# Designing a Minibinder for a Greasy Surface with a Charged Edge

The target is a polyketide cyclase from Planctomycetota, a protein named for enzymes that close polyketide chains into rings. The binder is a minibinder of 63 residues, built from three helices.

Target sequence: MSKGPGVSMRGYSVRRMKRIVDRTFTARCSVQAAWNHLAAIENWPSWAKHIRSIERSPAGALARETKGLIRLSNGFKSTFAMTEFNPPRNWKWVGPFLGARIHYDHLFEAVSADETRIRFTLDAEGWTVPMVGWLFGAIYRRNLNRAIPLLVAELDRLVRT

Starting binder sequence: DDAEIARVFNEVAREFNGDPNNPAVIEAFFRRVKRLLRRLIAEAERRGDDEARDRYRRRLDAA

Modelled complex:
Amino acid sequence: MSKGPGVSMRGYSVRRMKRIVDRTFTARCSVQAAWNHLAAIENWPSWAKHIRSIERSPAGALARETKGLIRLSNGFKSTFAMTEFNPPRNWKWVGPFLGARIHYDHLFEAVSADETRIRFTLDAEGWTVPMVGWLFGAIYRRNLNRAIPLLVAELDRLVRT
Amino acid sequence: DDAEIARVFNEVAREFNGDPNNPAVIEAFFRRVKRLLRRLIAEAERRGDDEARDRYRRRLDAA
């Protein structure tokens, strides 16, 4: 979800933004390790099987100016642009999907030196939200149900190697 | 339910290949979801599941 001043923005009524996904899980690694692993977004297909590839610009580390293109395994493509970047706590980007703007947040909180709580949230805005909200929510939750165990396994392996 | 939505989404993707923000793709996806919802409403009515029927009907009306 875009964390820009959405609540305070005049053209974007907050009452039209809906939380459609909110998933929290933990991994047995430091917050910095979790951040580094997820910030390597080109590697997401190893755990997010619904993603074929991610391209980003400019080259180099994930940053506040990052934009990109996600190619889904089903052939669809979607763009995104960074809107918040607060390492190692969170990053947000926003992208269009099915006529709505979807704001994606990736939050990281240290539970301890060796355990991190990770939270993925999606907030949708736009005129198609009454339909798109539950549709995209359904699709995204199904994808996360398969992706999260694989991601946790990857993060757990970082500690064991 | 989530699985059926995902299958419809993937069917549309195979048919149109490309940009999910293309108006034709959006229209095709919504049309197929409406058809699915009408089927689910009829099934819920047959088994007497008023909560599911009303939920699906609200979603259909939002389209």

The site posed a mixed chemical problem. One side was a target helix offering W134, L135 and I139, with M131 and V132 further along. Beside it lay strands and loops carrying L72, F76, F97 and L98. These surfaces are oily, but polar N74 sat among them, and positively charged R141 and R142 lined one edge. A binder had to cover the grease without leaving the polar groups unanswered.

The starting binder placed I5 and F9 of its helix 1, and F29, F30 and V33 of its helix 2, against the oily surface. Its N10 hydrogen-bonded to target N74, its D2 paired with target R141, and its loop residues G18 and N21 bonded to the target's backbone. R59, on helix 3, lay against target W134.

The structures and effects described here are all computed, not measured: they are plausible predictions from a structural model, still unverified by experiment.

## 1. A3Y, R59V and A62V

This variant, with three replacements in the binder's helices, was predicted to weaken binding relative to the starting binder, so that binder remained the working design. R59 had packed on target W134; V59 touched both W134 and M131. Y3 came no closer to target R142 than A3 had, and V62 stayed on target P130, as A62 had. Elsewhere, binder N21 lost a side-chain bond to the backbone of P96. With three replacements together, the cause could not be assigned.

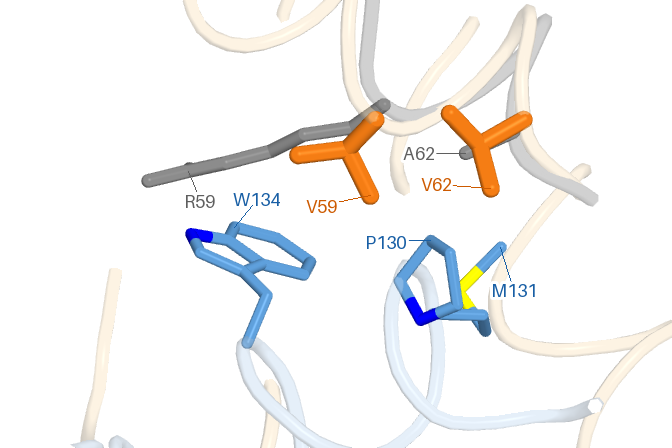
Close-up of R59V and A62V near target residues P130, M131 and W134, with old side chains in gray, new ones in orange and target residues in blue. Only one of the repeated predictions is pictured each time, with dashes for its possible hydrogen bonds; the discussion ignores those that don't recur across predictions.

## 2. A3R, L37I and R59Y

The second variant was less likely to bind than the working design, by the model, and was set aside. I37, on helix 2, kept the W134 contact of L37 and added M131, while Y59 still packed on W134. R3 now lay against target R142. Two positive charges so close would be expected to repel, a possible contributor to the loss. Binder N21 also gave up its side-chain bonds to the backbone of P96, F97 and L98.

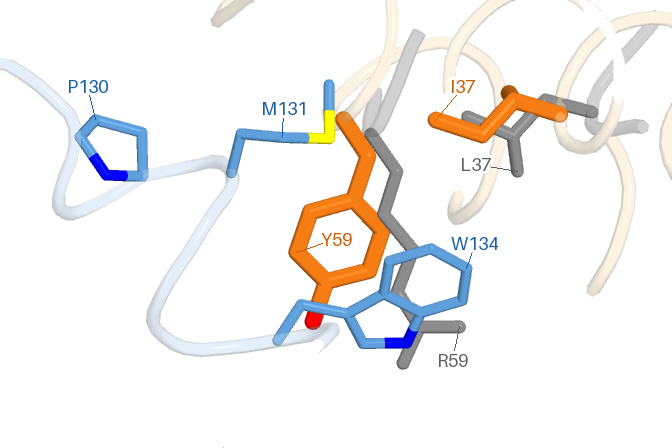
Close-up of R59Y and L37I near target residues P130, M131 and W134.

## 3. R59Y

Tested alone, this helix 3 replacement was computed to be unfavorable, and R59 stayed. Both the old arginine and the new tyrosine packed on target W134, though binder V33 lost its own contact there. Tyrosine is aromatic but carries no positive charge; losing that charge beside W134 may have mattered, although the contacts alone do not prove it.

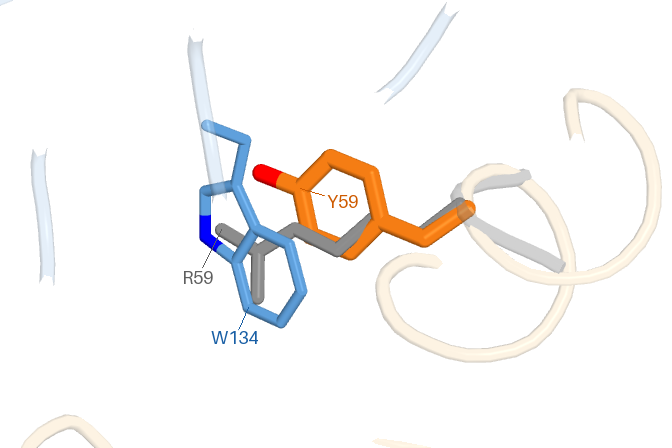
Close-up of R59Y beside target residue W134.

## 4. A63F

This single replacement at the binder's C-terminal end was predicted to strengthen binding, and F63 was carried forward into the working design. A63 had reached only target M131; F63 packed on both M131 and V132. The likely reason is that a large aromatic side chain covered more of this oily patch than alanine's small methyl group could.

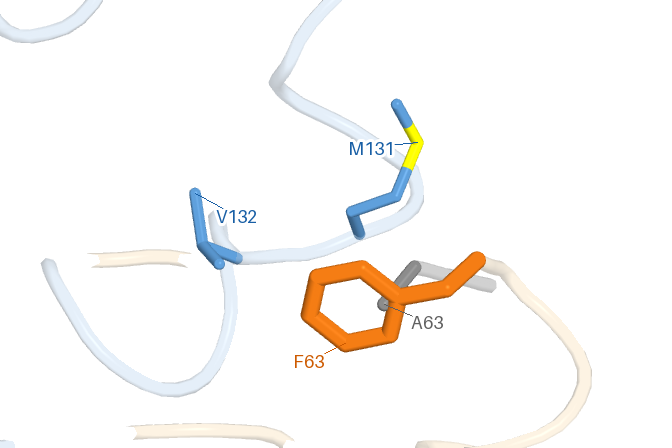
Close-up of A63F with target residues M131 and V132.

## 5. I5V, R59G and F63M

Together, these replacements were predicted to destabilize the complex by a large margin, and none was kept. V5, on helix 1, still touched W134, L135 and I139, as I5 had, but with a smaller side chain. G59 had no side chain to lay on W134 and barely met it. M63 left M131 and V132 for W134 and L135. The combined loss of oily bulk is a reasonable suspect, but the share of each replacement is unknown.

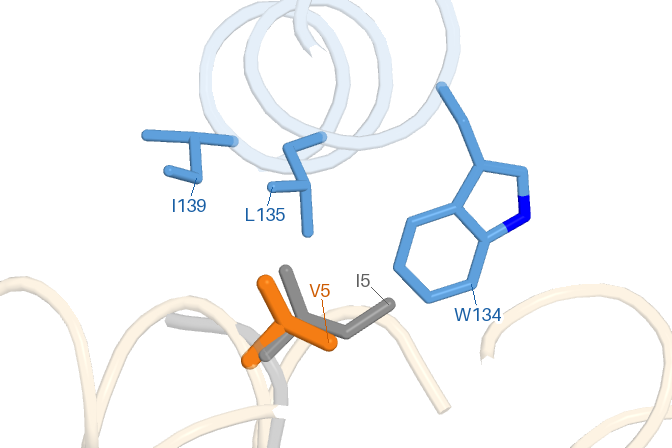
Close-up of I5V with target residues W134, L135 and I139.

## 6. R59Y

Repeated now that F63 was in place, this replacement was far less likely to bind than the working design, by the model. R59 was retained. As before, Y59 packed on target W134 just as the arginine had. A backbone bond between binder G18 and target G75 disappeared, well away from the replacement. The loss of positive charge remained a possible factor, but the contacts did not explain the size of the drop.

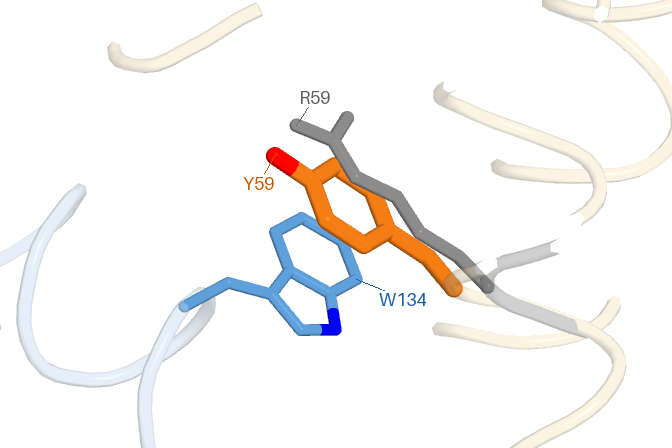
Close-up of R59Y and target residue W134.

## 7. P20L

This loop replacement was computed to be unfavorable, so P20 stayed in the working design. P20 had packed on target F76, F97 and L98. L20 kept F76 and F97, and its backbone bonded to K77 and L98. Binder F9 and V12 also gained oily contacts, while N21 lost side-chain bonds to the backbone of F97 and L98. The contacts pointed both ways and did not settle why the prediction worsened.

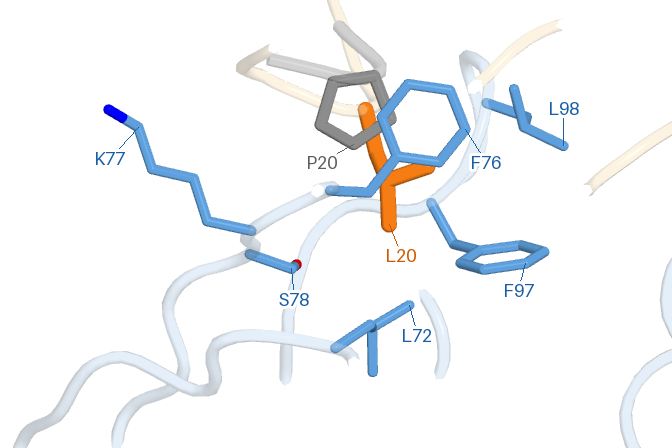
Close-up of P20L among target residues L72, F76, K77, S78, F97 and L98.

## 8. G18L

Replacing this loop glycine was predicted to weaken binding, and G18 was kept. Its backbone had bonded to both G75 and K77 of the target. L18 retained only the K77 bond, while its side chain packed on G75 and F76. The added bulk may have disturbed a close backbone match, at a cost that the new oily contact did not repay.

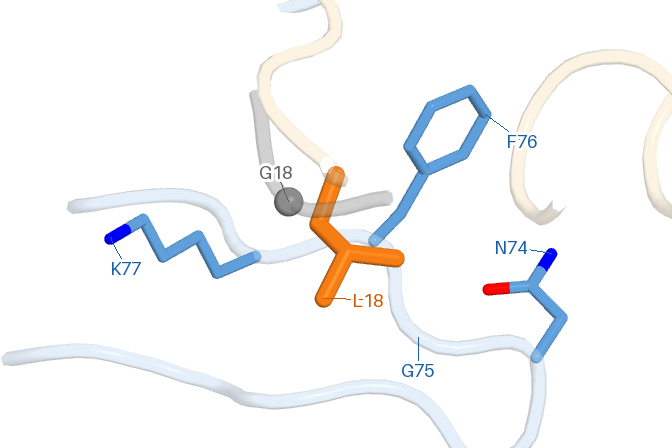
Close-up of G18L near target residues N74, G75, F76 and K77.

## 9. N10L

This helix 1 variant was predicted to be a weaker binder than the working design, and N10 remained. The asparagine had hydrogen-bonded to target N74; L10 merely packed against it. Leucine's side chain cannot hydrogen-bond, so a polar target group probably lost its partner.

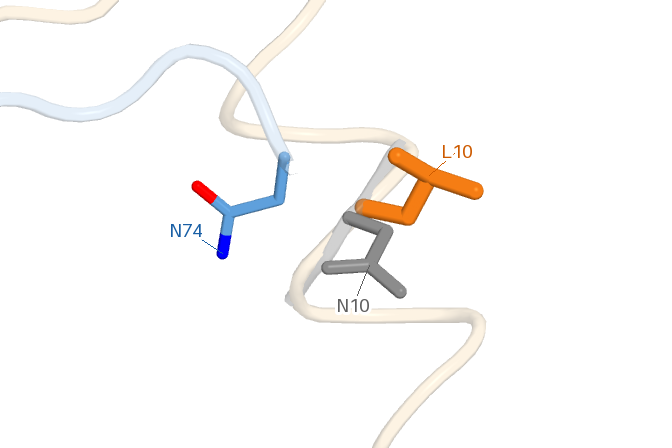
Close-up of N10L beside target residue N74.

## 10. N10Y, R14T and G18V

This combination was computed to be strongly unfavorable, and all three original residues stayed. Y10 packed on target N74 without the earlier hydrogen bond. T14 lost R14's marginal contact with N74, and V18 lost both of G18's backbone bonds, to G75 and K77. Losing polar pairing in several places may have contributed, but the replacements were not tested separately here.

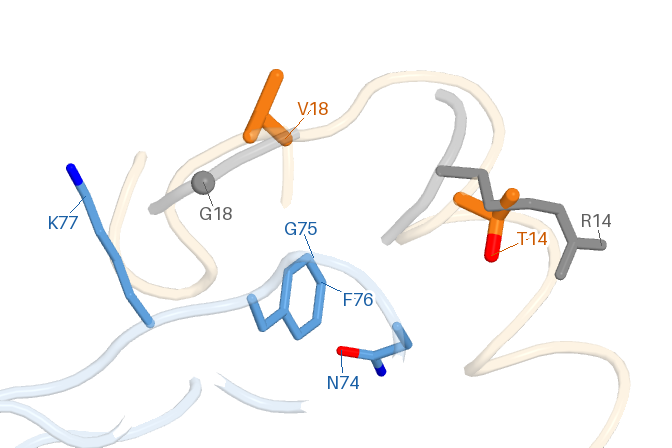
Close-up of G18V and R14T near target residues N74, G75, F76 and K77.

## 11. A6P, N10D and N17G

This variant was predicted to strengthen binding, and all three replacements entered the working design. D10 kept the hydrogen bond to target N74 and added a salt bridge with R142. P6 packed on R142, which A6 had barely met, while G17 made only marginal contact, much like N17. The negative charge of D10 opposite positive R142 offers a sensible explanation, though the gain belongs to the set.

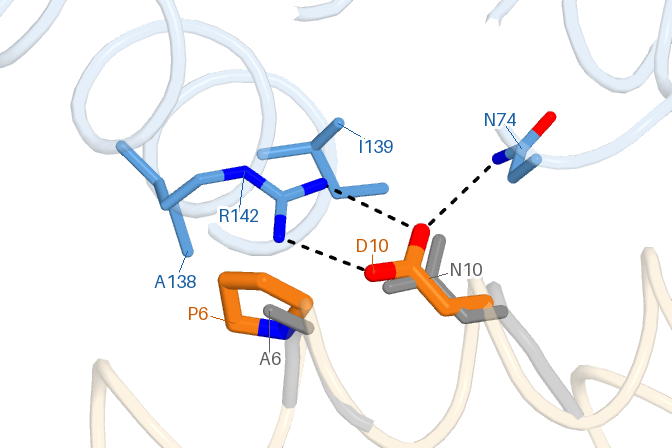
Close-up of N10D and A6P with target residues N74, A138, I139 and R142.

## 12. D19S

This loop replacement was predicted to leave binding essentially unchanged, and D19 was kept. Both D19 and S19 only grazed target F76 and K77. With so little contact before or after, a near-neutral result is unsurprising.

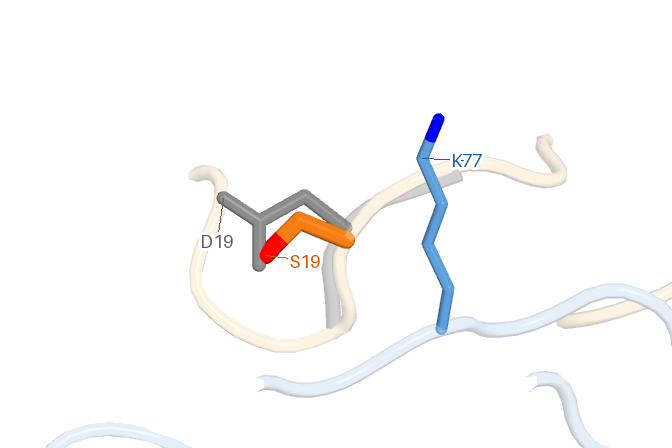
Close-up of D19S near target residue K77.

## 13. F9Q

On the inner face of helix 1, this replacement was predicted to destabilize the complex, and F9 stayed. Q9 still touched target F76, F97 and I139 and even gained a hydrogen bond to N74. Yet a polar amide is a poorer match than an aromatic ring for such oily surroundings, which probably outweighed the new bond.

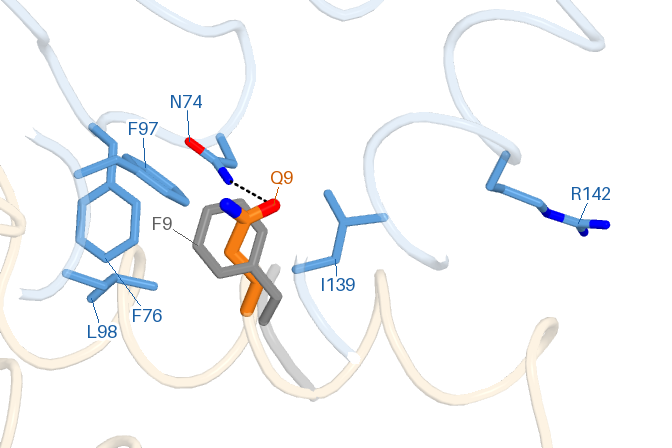
Close-up of F9Q among target residues N74, F76, F97, L98, I139 and R142.

## 14. A13G, P20L and F29M

This trio was computed to be favorable, and all three replacements were carried forward. L20 packed on target F76, S78, F97 and L98, where P20 had met only F76, and its backbone bonded to K77. M29 exchanged I139 for L135 while keeping L98. G13 gave up A13's packing on N74 and F76. Wider oily coverage by L20 may have helped, but P20L alone had fared worse in the earlier working design, so its benefit may depend on its companions or background.

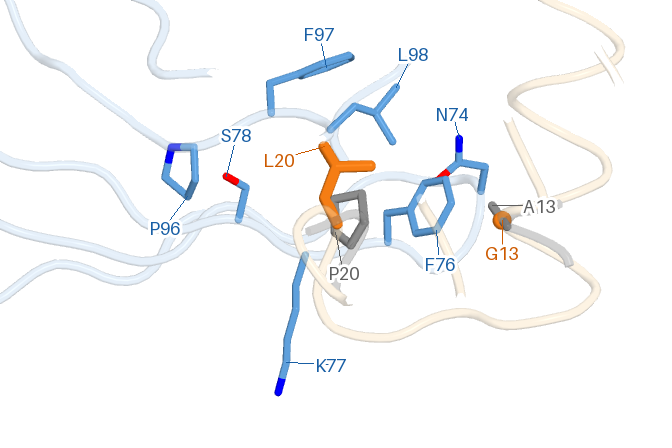
Close-up of P20L and A13G near target residues N74, F76, K77, S78, P96, F97 and L98.

## 15. D10G, N21S and R59Q

Against the updated working design, this variant was predicted to bind far more weakly, and nothing was kept. G10 lost both the hydrogen bond to target N74 and the salt bridge with R142. S21 still packed on P96 but lost N21's side-chain bond to the backbone of G99. Q59 remained on W134 without arginine's charge. Lost polar and charged pairing is a plausible common thread, though the blame cannot be divided.

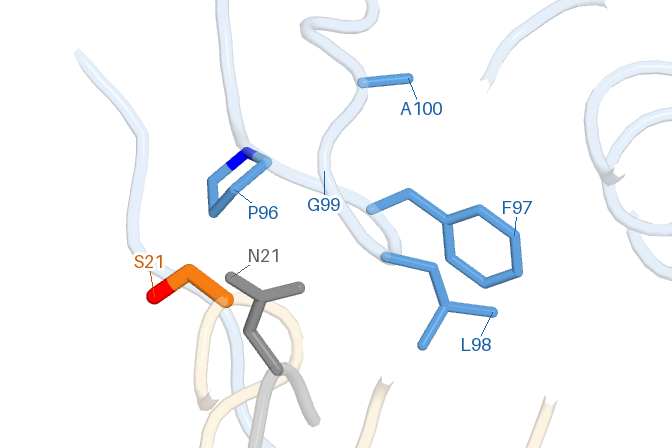
Close-up of N21S near target residues P96, F97, L98, G99 and A100.

## 16. I5L, P6L and R59V

This variant was much less likely to bind than the working design, by the model, and was set aside. L5 kept W134 and L135 but lost A138 and I139, which I5 had covered. L6 stayed on R142 and added A138 and I139, while V59 still packed on W134. The oily contacts were partly rearranged rather than simply lost, so they do not explain the large drop.

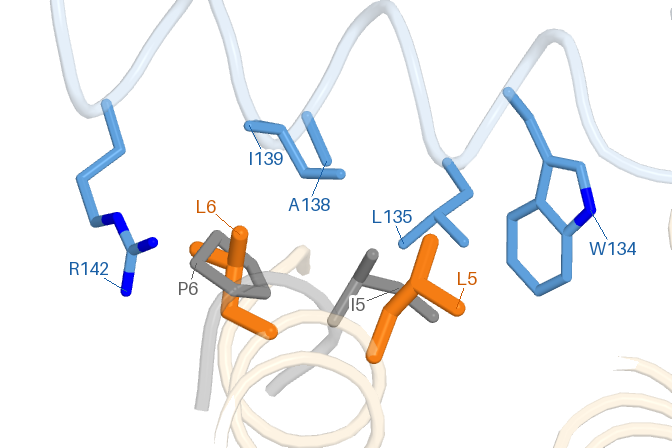
Close-up of I5L and P6L with target residues W134, L135, A138, I139 and R142.

## The resulting design

The best design overall was the working design established by A13G, P20L and F29M, which also carried A6P, N10D, N17G and A63F. It was predicted to bind far better than the starting binder.

Final binder sequence: DDAEIPRVFDEVGREFGGDLNNPAVIEAMFRRVKRLLRRLIAEAERRGDDEARDRYRRRLDAF

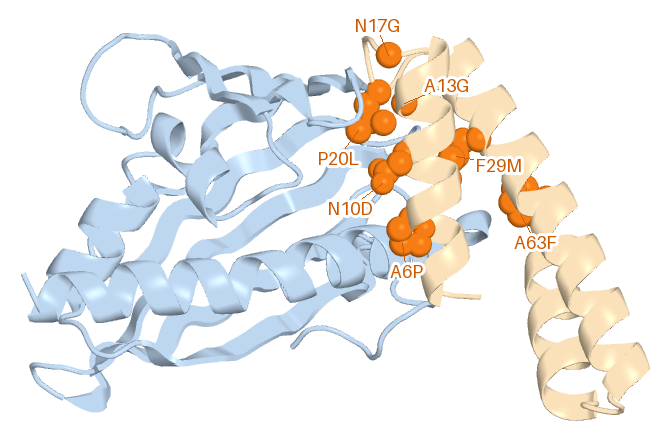
The whole final complex, with the target in pale blue, the binder in pale orange and side chains that differ from the start shown as orange spheres.

## What this target wants from a binder

The predictions favor an oily core on the binder. Isoleucine at position 5 faces target W134, L135, A138 and I139; valine and leucine there both appeared in much weaker combinations, so neither was judged alone. Position 9 favors an aromatic ring against F76, F97 and I139, and glutamine was a poor substitute. At position 63, phenylalanine suits the M131 and V132 patch better than alanine.

Position 10 needs a polar partner for target N74. Aspartate also answers the positive charge of R142, while leucine did worse alone and tyrosine and glycine appeared only in losing combinations. Near that same arginine, added positive charge on the binder is best avoided.

Position 18 favors glycine, whose backbone meets G75 and K77. Position 59 favors arginine against W134: tyrosine failed even alone, and valine, glutamine and glycine never appeared in an improved variant. None of these replacements carries arginine's positive charge, though that remains only a possible explanation.

Position 20 calls for caution. Leucine is favored alongside G13 and M29 in the later background, but not by itself in the earlier one. Position 19, at the margin, tolerates serine with little predicted effect. The broader lesson is to match oil with oil, give N74 and R142 suitable partners, and protect close backbone contacts, remembering that touching the same target residue does not guarantee an equally good prediction.